Redesigning a minibinder for a GNAT family acetyltransferase

The target was a GNAT family acetyltransferase from Cutibacterium avidum.

Target sequence: MEGLLDRVDQVRCARIDDELIGFSRAISDGVQVALIQDLLVHPKWQRHGIGRHLLTSMMEHYSGLRQIVLLSDDIPEIVAFYESCGLHDIAREEGKAFVGYLYE

Starting binder: KISFEDVTISGDDSKTFSEDEKSVLFDIFQFFKKIAEEYKDKDERFKKKISRRLNKLVAAMENNDDEEVVKEVFKTASAITRILKLQ

The predicted pose of the binder on its target:
């Protein structure tokens, strides 16, 4: 039996009449940290609270962990959205985050 | 009426997706396809990139390669995230 490590993605979906109009995805080690990798809402349905619901549902699921993390473009409206959901901009905490791109 | 649902998707390649997991993955594929069609005329680079990603996803689904399906879904999500933020 060969096996990949068991990896479990948490997905949150938003629908209208069975049509998916948004979703979010996260991965976690189950003990310390969760990384939100996606939070997407169809442009026609943005500003209806869907993104907030998807994100807060994910944060509630992982509420027992030490931290939840995501990467975002530095766009004021996006930053304000995440801060309004209780996340903190690491730059305002006098910290830095680093990313390496490992594919060629 | 907007509804919300919670889904857990396993990445273990020794396990086949449940019918519920397959349904969610197909709905995500349709969501990507709809966005690609609605934005295809606004950015040629977006069209080419997303079309290539969707073709790989379809191939994975046709081969019943569950691990590759999960991989291609999330690669496509990443590509779309960047394009939507450029709106």
């Amino acid at each position: 039996m060969e096996g990949l490590l068991d990896r479990v993605d948490q997905v949150r979906c938003a629908r209208i009449d069975d049509e998916l109009i948004g979703f979010s995805r996260a991965i976690s080690d189950g003990v310390q940290v969760a990384l939100i990798q996606d939070l997407l809402v169809h442009p026609k349905w943005q500003r209806h609270g869907i993104g907030r619901h998807l994100l807060t549902s994910m944060m509630e699921h992982y509420s027992g962990l030490r931290q939840i993390v995501l990467l975002s473009d530095d766009i004021p409206e996006i930053v304000a959205f995440y801060e309004s959901c209780g996340l903190h901009d690491i730059a305002r905490e006098e910290g830095k985050a680093f990313v390496g791109y490992l594919y060629e | 009426k907007i509804s919300f649902e919670d889904v857990t998707i396993s990445g273990d390649d020794s396990k086949t997706f449940s019918e519920d997991e397959k349904s969610v993955l197909f709905d995500i594929f349709q969501f990507f396809k709809k966005i690609a069609e609605e934005y295809k005329d606004k950015d040629e680079r977006f069209k080419k990139k997303i079309s290539r990603r969707l073709n790989k996803l379809v191939a994975a689904m046709e081969n019943n390669d569950d691990e590759e399906v999960v991989k291609e879904v999330f690669k496509t999500a990443s590509a779309i995230t960047r394009i939507l933020k450029l709106q």

All structures and binding changes here were computed, not measured.

The first candidate, F31→V, pushed predicted binding sharply downward. From the binder's first helix, F31 had rested against the target's L20, I21, G22, F23, L40 and H42. With valine, the binder could not be placed reliably, probably because so short a side chain left this largely nonpolar patch unfilled.

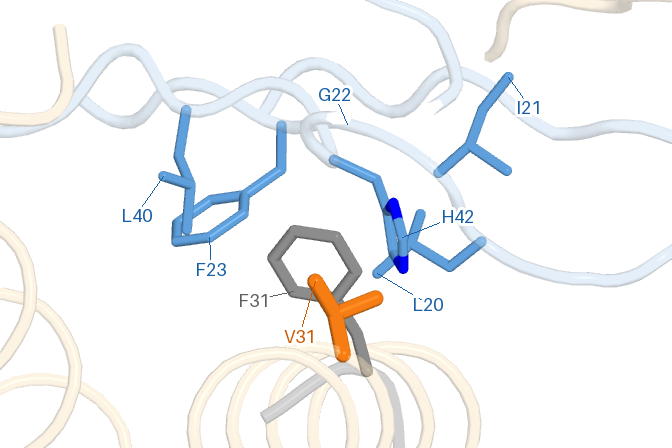
F31→V by the target's L20, F23, L40 and H42, with the old side chain gray, the new one orange and target residues blue. Dashes in these pictures mark polar contacts in a single prediction; the text follows the consensus of the predictions, so the two can differ.

Introducing E5→Q brought no real shift in predicted binding. This binder strand residue kept its backbone hydrogen bond to the target's C13 and traded a salt bridge with R15 for a hydrogen bond. A neutral polar partner apparently served the arginine about as well.

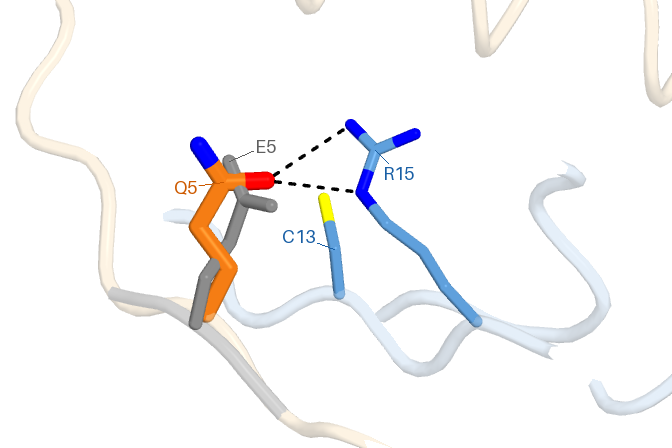
E5→Q beside the target's C13 and R15.

With D6→E applied, binding was predicted to hold steady. The longer acid, next along the strand, still touched the target's R12 but lost the salt bridge to it, suggesting that this charge pair contributed little.

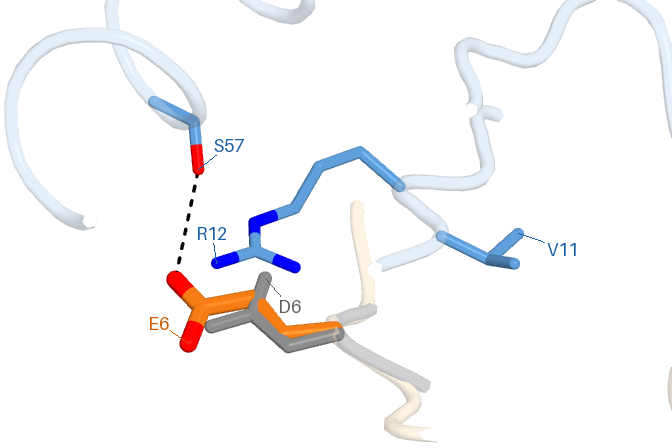
D6→E near the target's V11, R12 and S57.

The S10→G variant was predicted to bind more tightly and became the parent. In the loop after the binder's strand, serine had only grazed the target's R7, while glycine brushed L5, R7 and V8. The binder's D66 and E67 also reached target L5, though its F74 and A77 each lost a contact. Glycine's flexibility may have let the loop settle more comfortably.

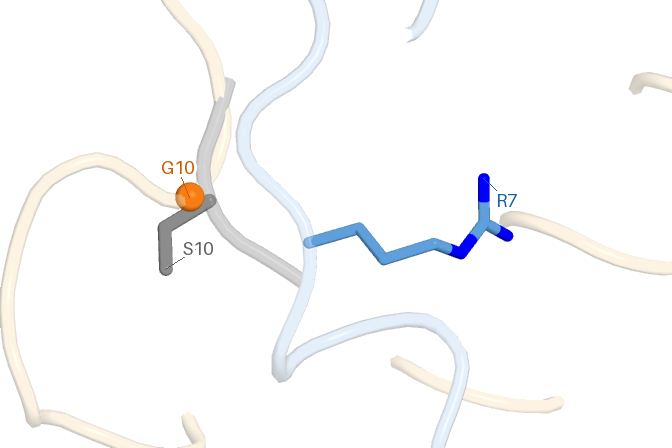
S10→G next to the target's R7.

Together, I2→V/E38→Y moved predicted binding upward, and both were carried forward. Near the binder's N-terminus, valine kept the target's I16 but gave up I50. On the first helix, tyrosine lay against the target's H42 and P43, where glutamate had hydrogen-bonded to H42. An aromatic ring suits those ring-shaped neighbors, although the gain could not be assigned to either change alone.

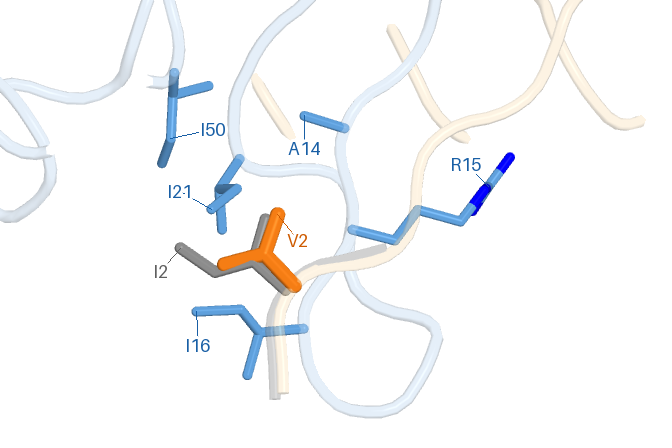
I2→V among the target's A14, R15, I16, I21 and I50.

Introducing V7→I left predicted binding about where it was. This strand position kept its backbone hydrogen bond to the target's V11, and the extra carbon added nonpolar contact there. Meanwhile, the binder's K85 lost a salt bridge to target D73. The parent stayed.

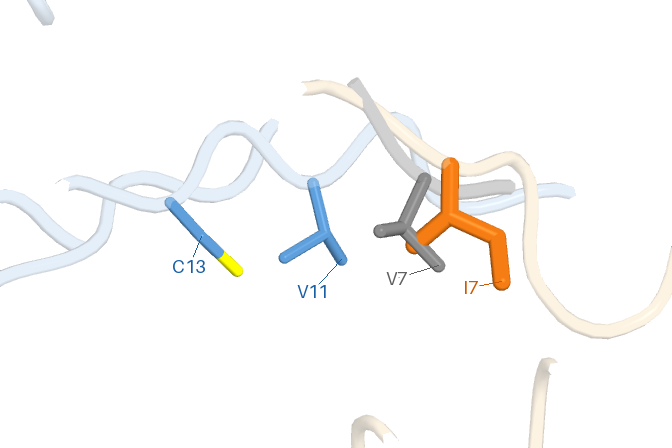
V7→I beside the target's V11 and C13.

With F31→L applied, predicted binding was maintained. Leucine still reached the target's L20, I21, F23 and H42, but not G22, L40 or V41. The binder's F32 and I35 picked up L40 instead. Given the valine result, this site seemed to need nonpolar reach more than an aromatic ring.

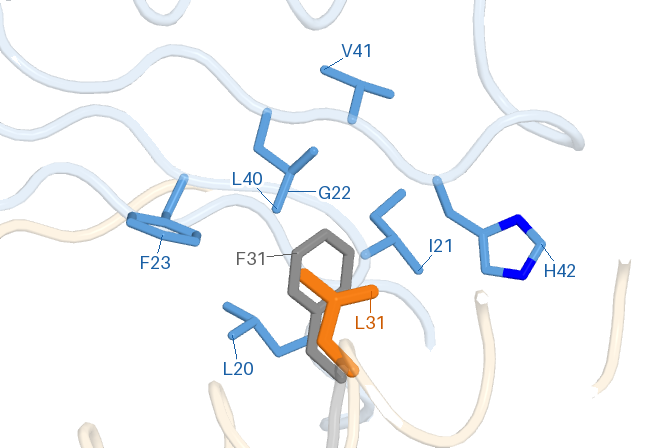
F31→L against the target's L20 to F23 and L40 to H42.

The K1→Q/K34→F/A77→I variant was predicted to bind far less tightly than the parent. The terminal residue stayed marginal either way, and I77, on the third helix, gained contact with the target's F23. On the first helix, F34 met target H42 but gave up lysine's salt bridge to E19. That lost charge pair was a plausible cause, though the added bulk at 77 may also have mattered.

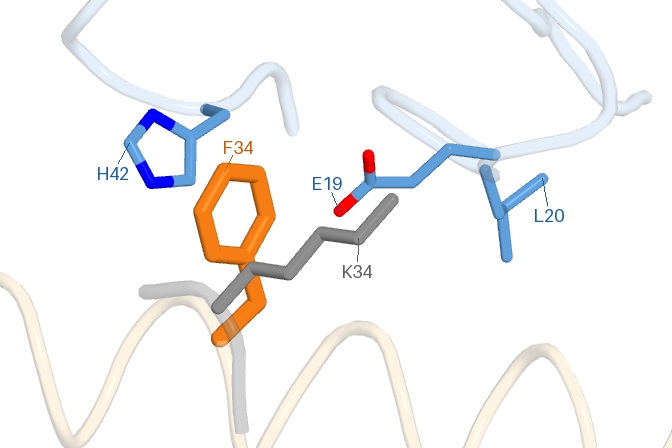
K34→F near the target's E19, L20 and H42.

V7→T/F31→N/F32→M drove predicted binding steeply downward. No dependable binding arrangement emerged, so the new contacts were unknown. The parent's V7 had paired with the target's V11, and both phenylalanines had touched target F23. Putting a small polar asparagine into the nonpolar site of F31 was the likeliest problem, but it was not tested alone.

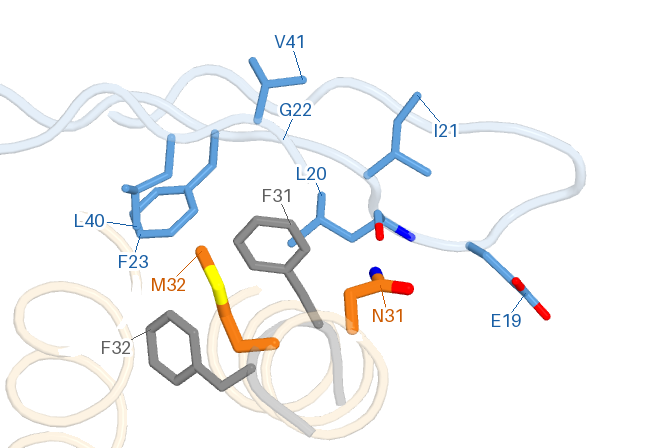
F31→N/F32→M laid onto the parent's pose, near the target's E19 to F23, L40 and V41.

Introducing T8→N/K34→R/K85→H improved predicted binding and gave a new parent. On the strand, N8 kept threonine's hydrogen bond to the target's Q10 and also touched D9. R34 stayed by target E19 and added hydrogen bonds to H42 and the backbone of L20. On the third helix, H85 replaced lysine's salt bridge to target D73 with a hydrogen bond, remaining against I75 and I78. The extra hydrogen bonding may have helped, but the credit belonged to the set.

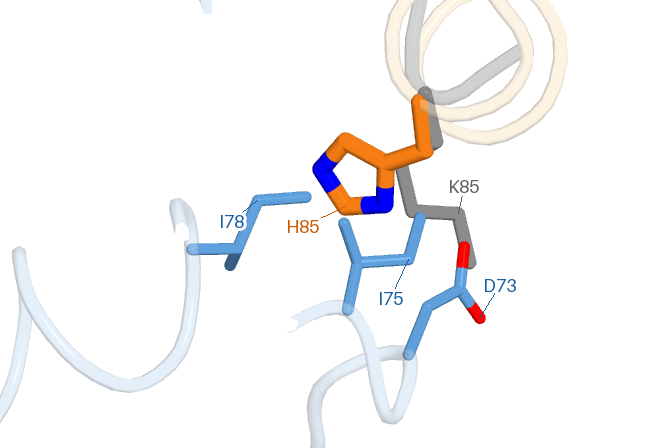
K85→H beside the target's D73, I75 and I78.

With S3→T applied, binding was expected to stay much the same. Both residues held the target's R15 through a backbone hydrogen bond, which an extra side-chain methyl need not disturb.

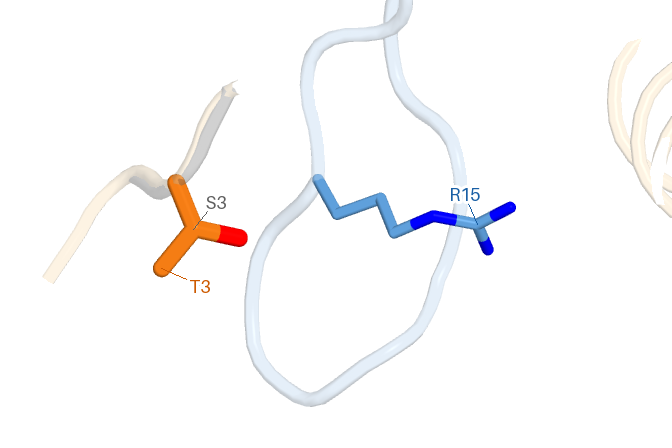
S3→T alongside the target's R15.

The V2→W/N8→L variant was predicted to bind about as tightly as the parent and was not kept. Tryptophan retained the target's I16 and traded I21 for H48 and I50. Leucine touched target Q10 but could not hydrogen-bond to it, and lost D9. Either the effects canceled or both positions were tolerant.

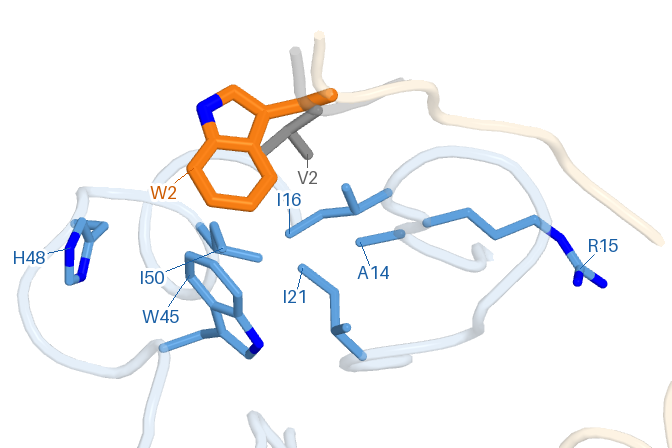
V2→W near the target's I16, I21, W45, H48 and I50.

D13→E/R34→F/H85→F sent predicted binding a long way down. The binder's loop residue 13 had no lasting target contact in either form. F34 touched the target's E19 and H42 without arginine's hydrogen bonds, while F85 kept I78 but lost D73 and I75. Both rings had replaced polar groups beside target acids, which probably explained the drop.

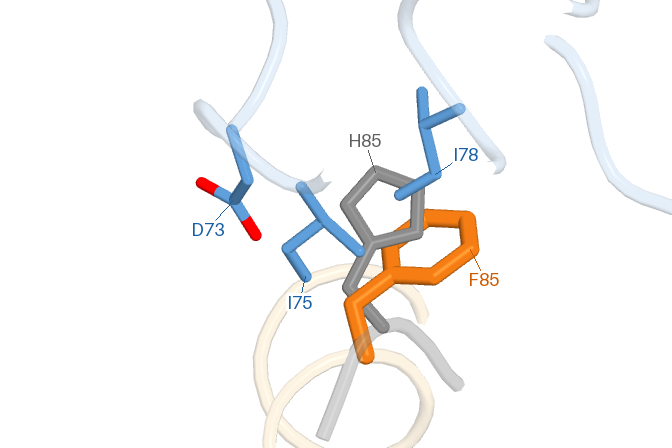
H85→F by the target's D73, I75 and I78.

Introducing K15→G/I35→V/S78→T raised predicted binding, and this candidate became the parent. The binder's loop position 15 stayed clear of the target, and 78, on the third helix, only skimmed target D38 before and after. On the first helix, V35 touched target P43 as well as H42, and the binder's I28 regained target L20. A snugger helix fit was possible, but these small differences did not clearly explain the gain.

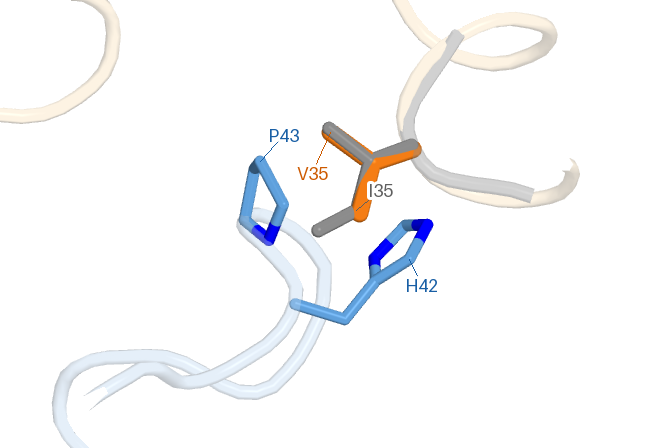
I35→V against the target's H42 and P43.

With S3→T/Y38→E/T81→I applied, predicted binding was greatly reduced. T3 kept its backbone bond to the target's R15, and I81, on the third helix, made fuller contact with L40 and reached D38. E38 kept target H42 but lost P43, as did the binder's V35. Since S3→T had been neutral earlier, suspicion fell on the missing tyrosine ring or the new isoleucine.

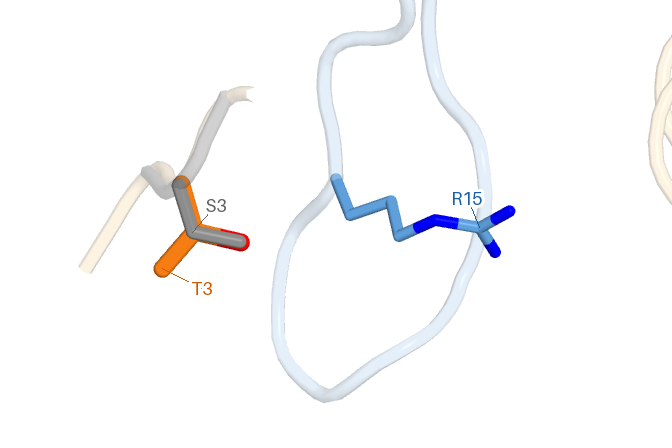
S3→T next to the target's R15.

The V7→R/I9→R/V35→Y variant was predicted to bind less tightly than the parent, and its pose shifted. Both arginines kept their backbone bonds along the strand but lost nonpolar contact with the target's V11. R9 gained a salt bridge to target D9 and a hydrogen bond to the backbone of D6, while Y35 still met H42 and P43. The new polar links apparently did not make up for the disturbance, which also cost the binder's H85 its hydrogen bond to target D73.

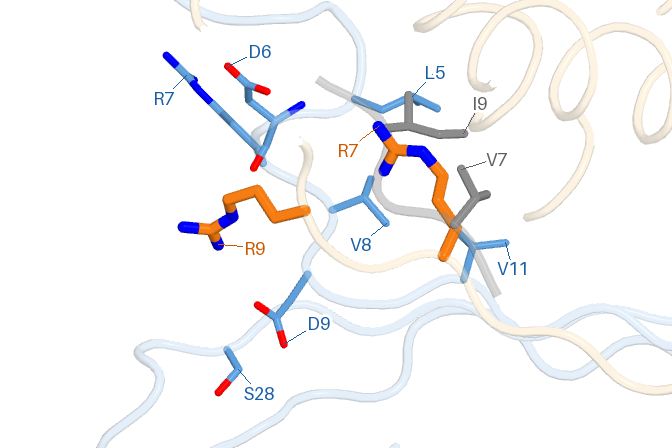
I9→R/V7→R near the target's D6, D9 and V11, with the old binder laid onto the new pose.

I9→V/R34→M nudged the chemistry at two sites and pushed predicted binding downward. V9 kept isoleucine's contacts with the target's D9 and V11. M34 still touched target E19 and bonded to H42 through its own backbone, but lost the salt bridge that R34 made to E19 in this parent, along with the hydrogen bond to L20. That pointed toward the missing arginine, without isolating it.

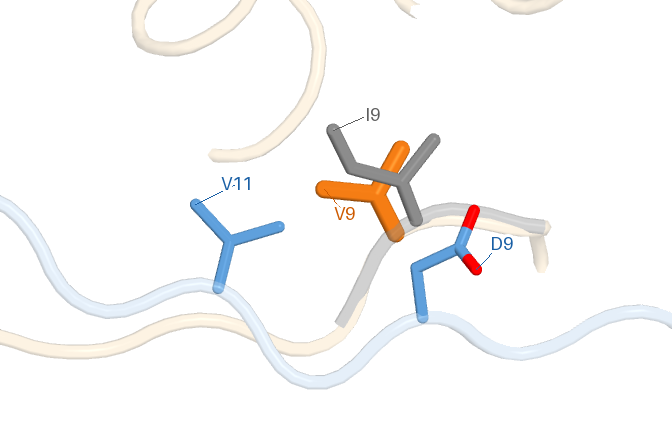
I9→V beside the target's D9 and V11.

The best design overall carried I2→V/T8→N/S10→G/K15→G/K34→R/I35→V/E38→Y/S78→T/K85→H. It had a confidently modeled interface and was predicted to bind far better than the starting binder.

Final binder: KVSFEDVNIGGDDSGTFSEDEKSVLFDIFQFFKRVAEYYKDKDERFKKKISRRLNKLVAAMENNDDEEVVKEVFKTATAITRILHLQ

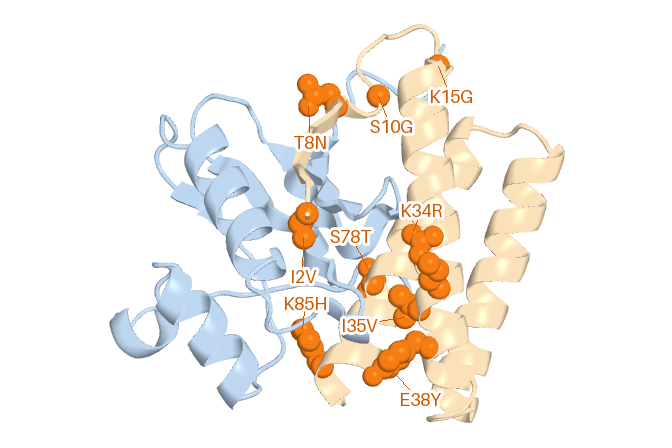
The final complex, with the target pale blue, the binder pale orange and side chains that differ from the start as orange spheres.

For this target, the predictions favor a binder strand whose residues 3, 5, 7 and 9 pair backbone to backbone with the target's R15, C13, V11 and D9. Conservative side-chain changes were tolerated at 3, 5, 6 and 7. The best design kept F4 against target A14, H53 and L54, branched nonpolar residues at 7 and 9 against V11, and glycine at 10 in the following loop.

On the first helix, the predictions favor phenylalanine or leucine at 31 to cover the patch around target L20, I21 and F23, and a positive residue at 34 facing E19, with arginine also reaching the L20 backbone. Valine at 35 and tyrosine at 38 covered target H42 and P43, while a hydrogen-bonding residue at 85 suited D73, though those preferences came from combined changes.

The clearest thing to avoid is a short side chain at 31. With less certainty, since other changes came with them, the predictions also disfavor uncharged nonpolar residues at 34, phenylalanine at 85, glutamate at 38, isoleucine at 77 or 81, and arginines in place of the strand's nonpolar 7 and 9.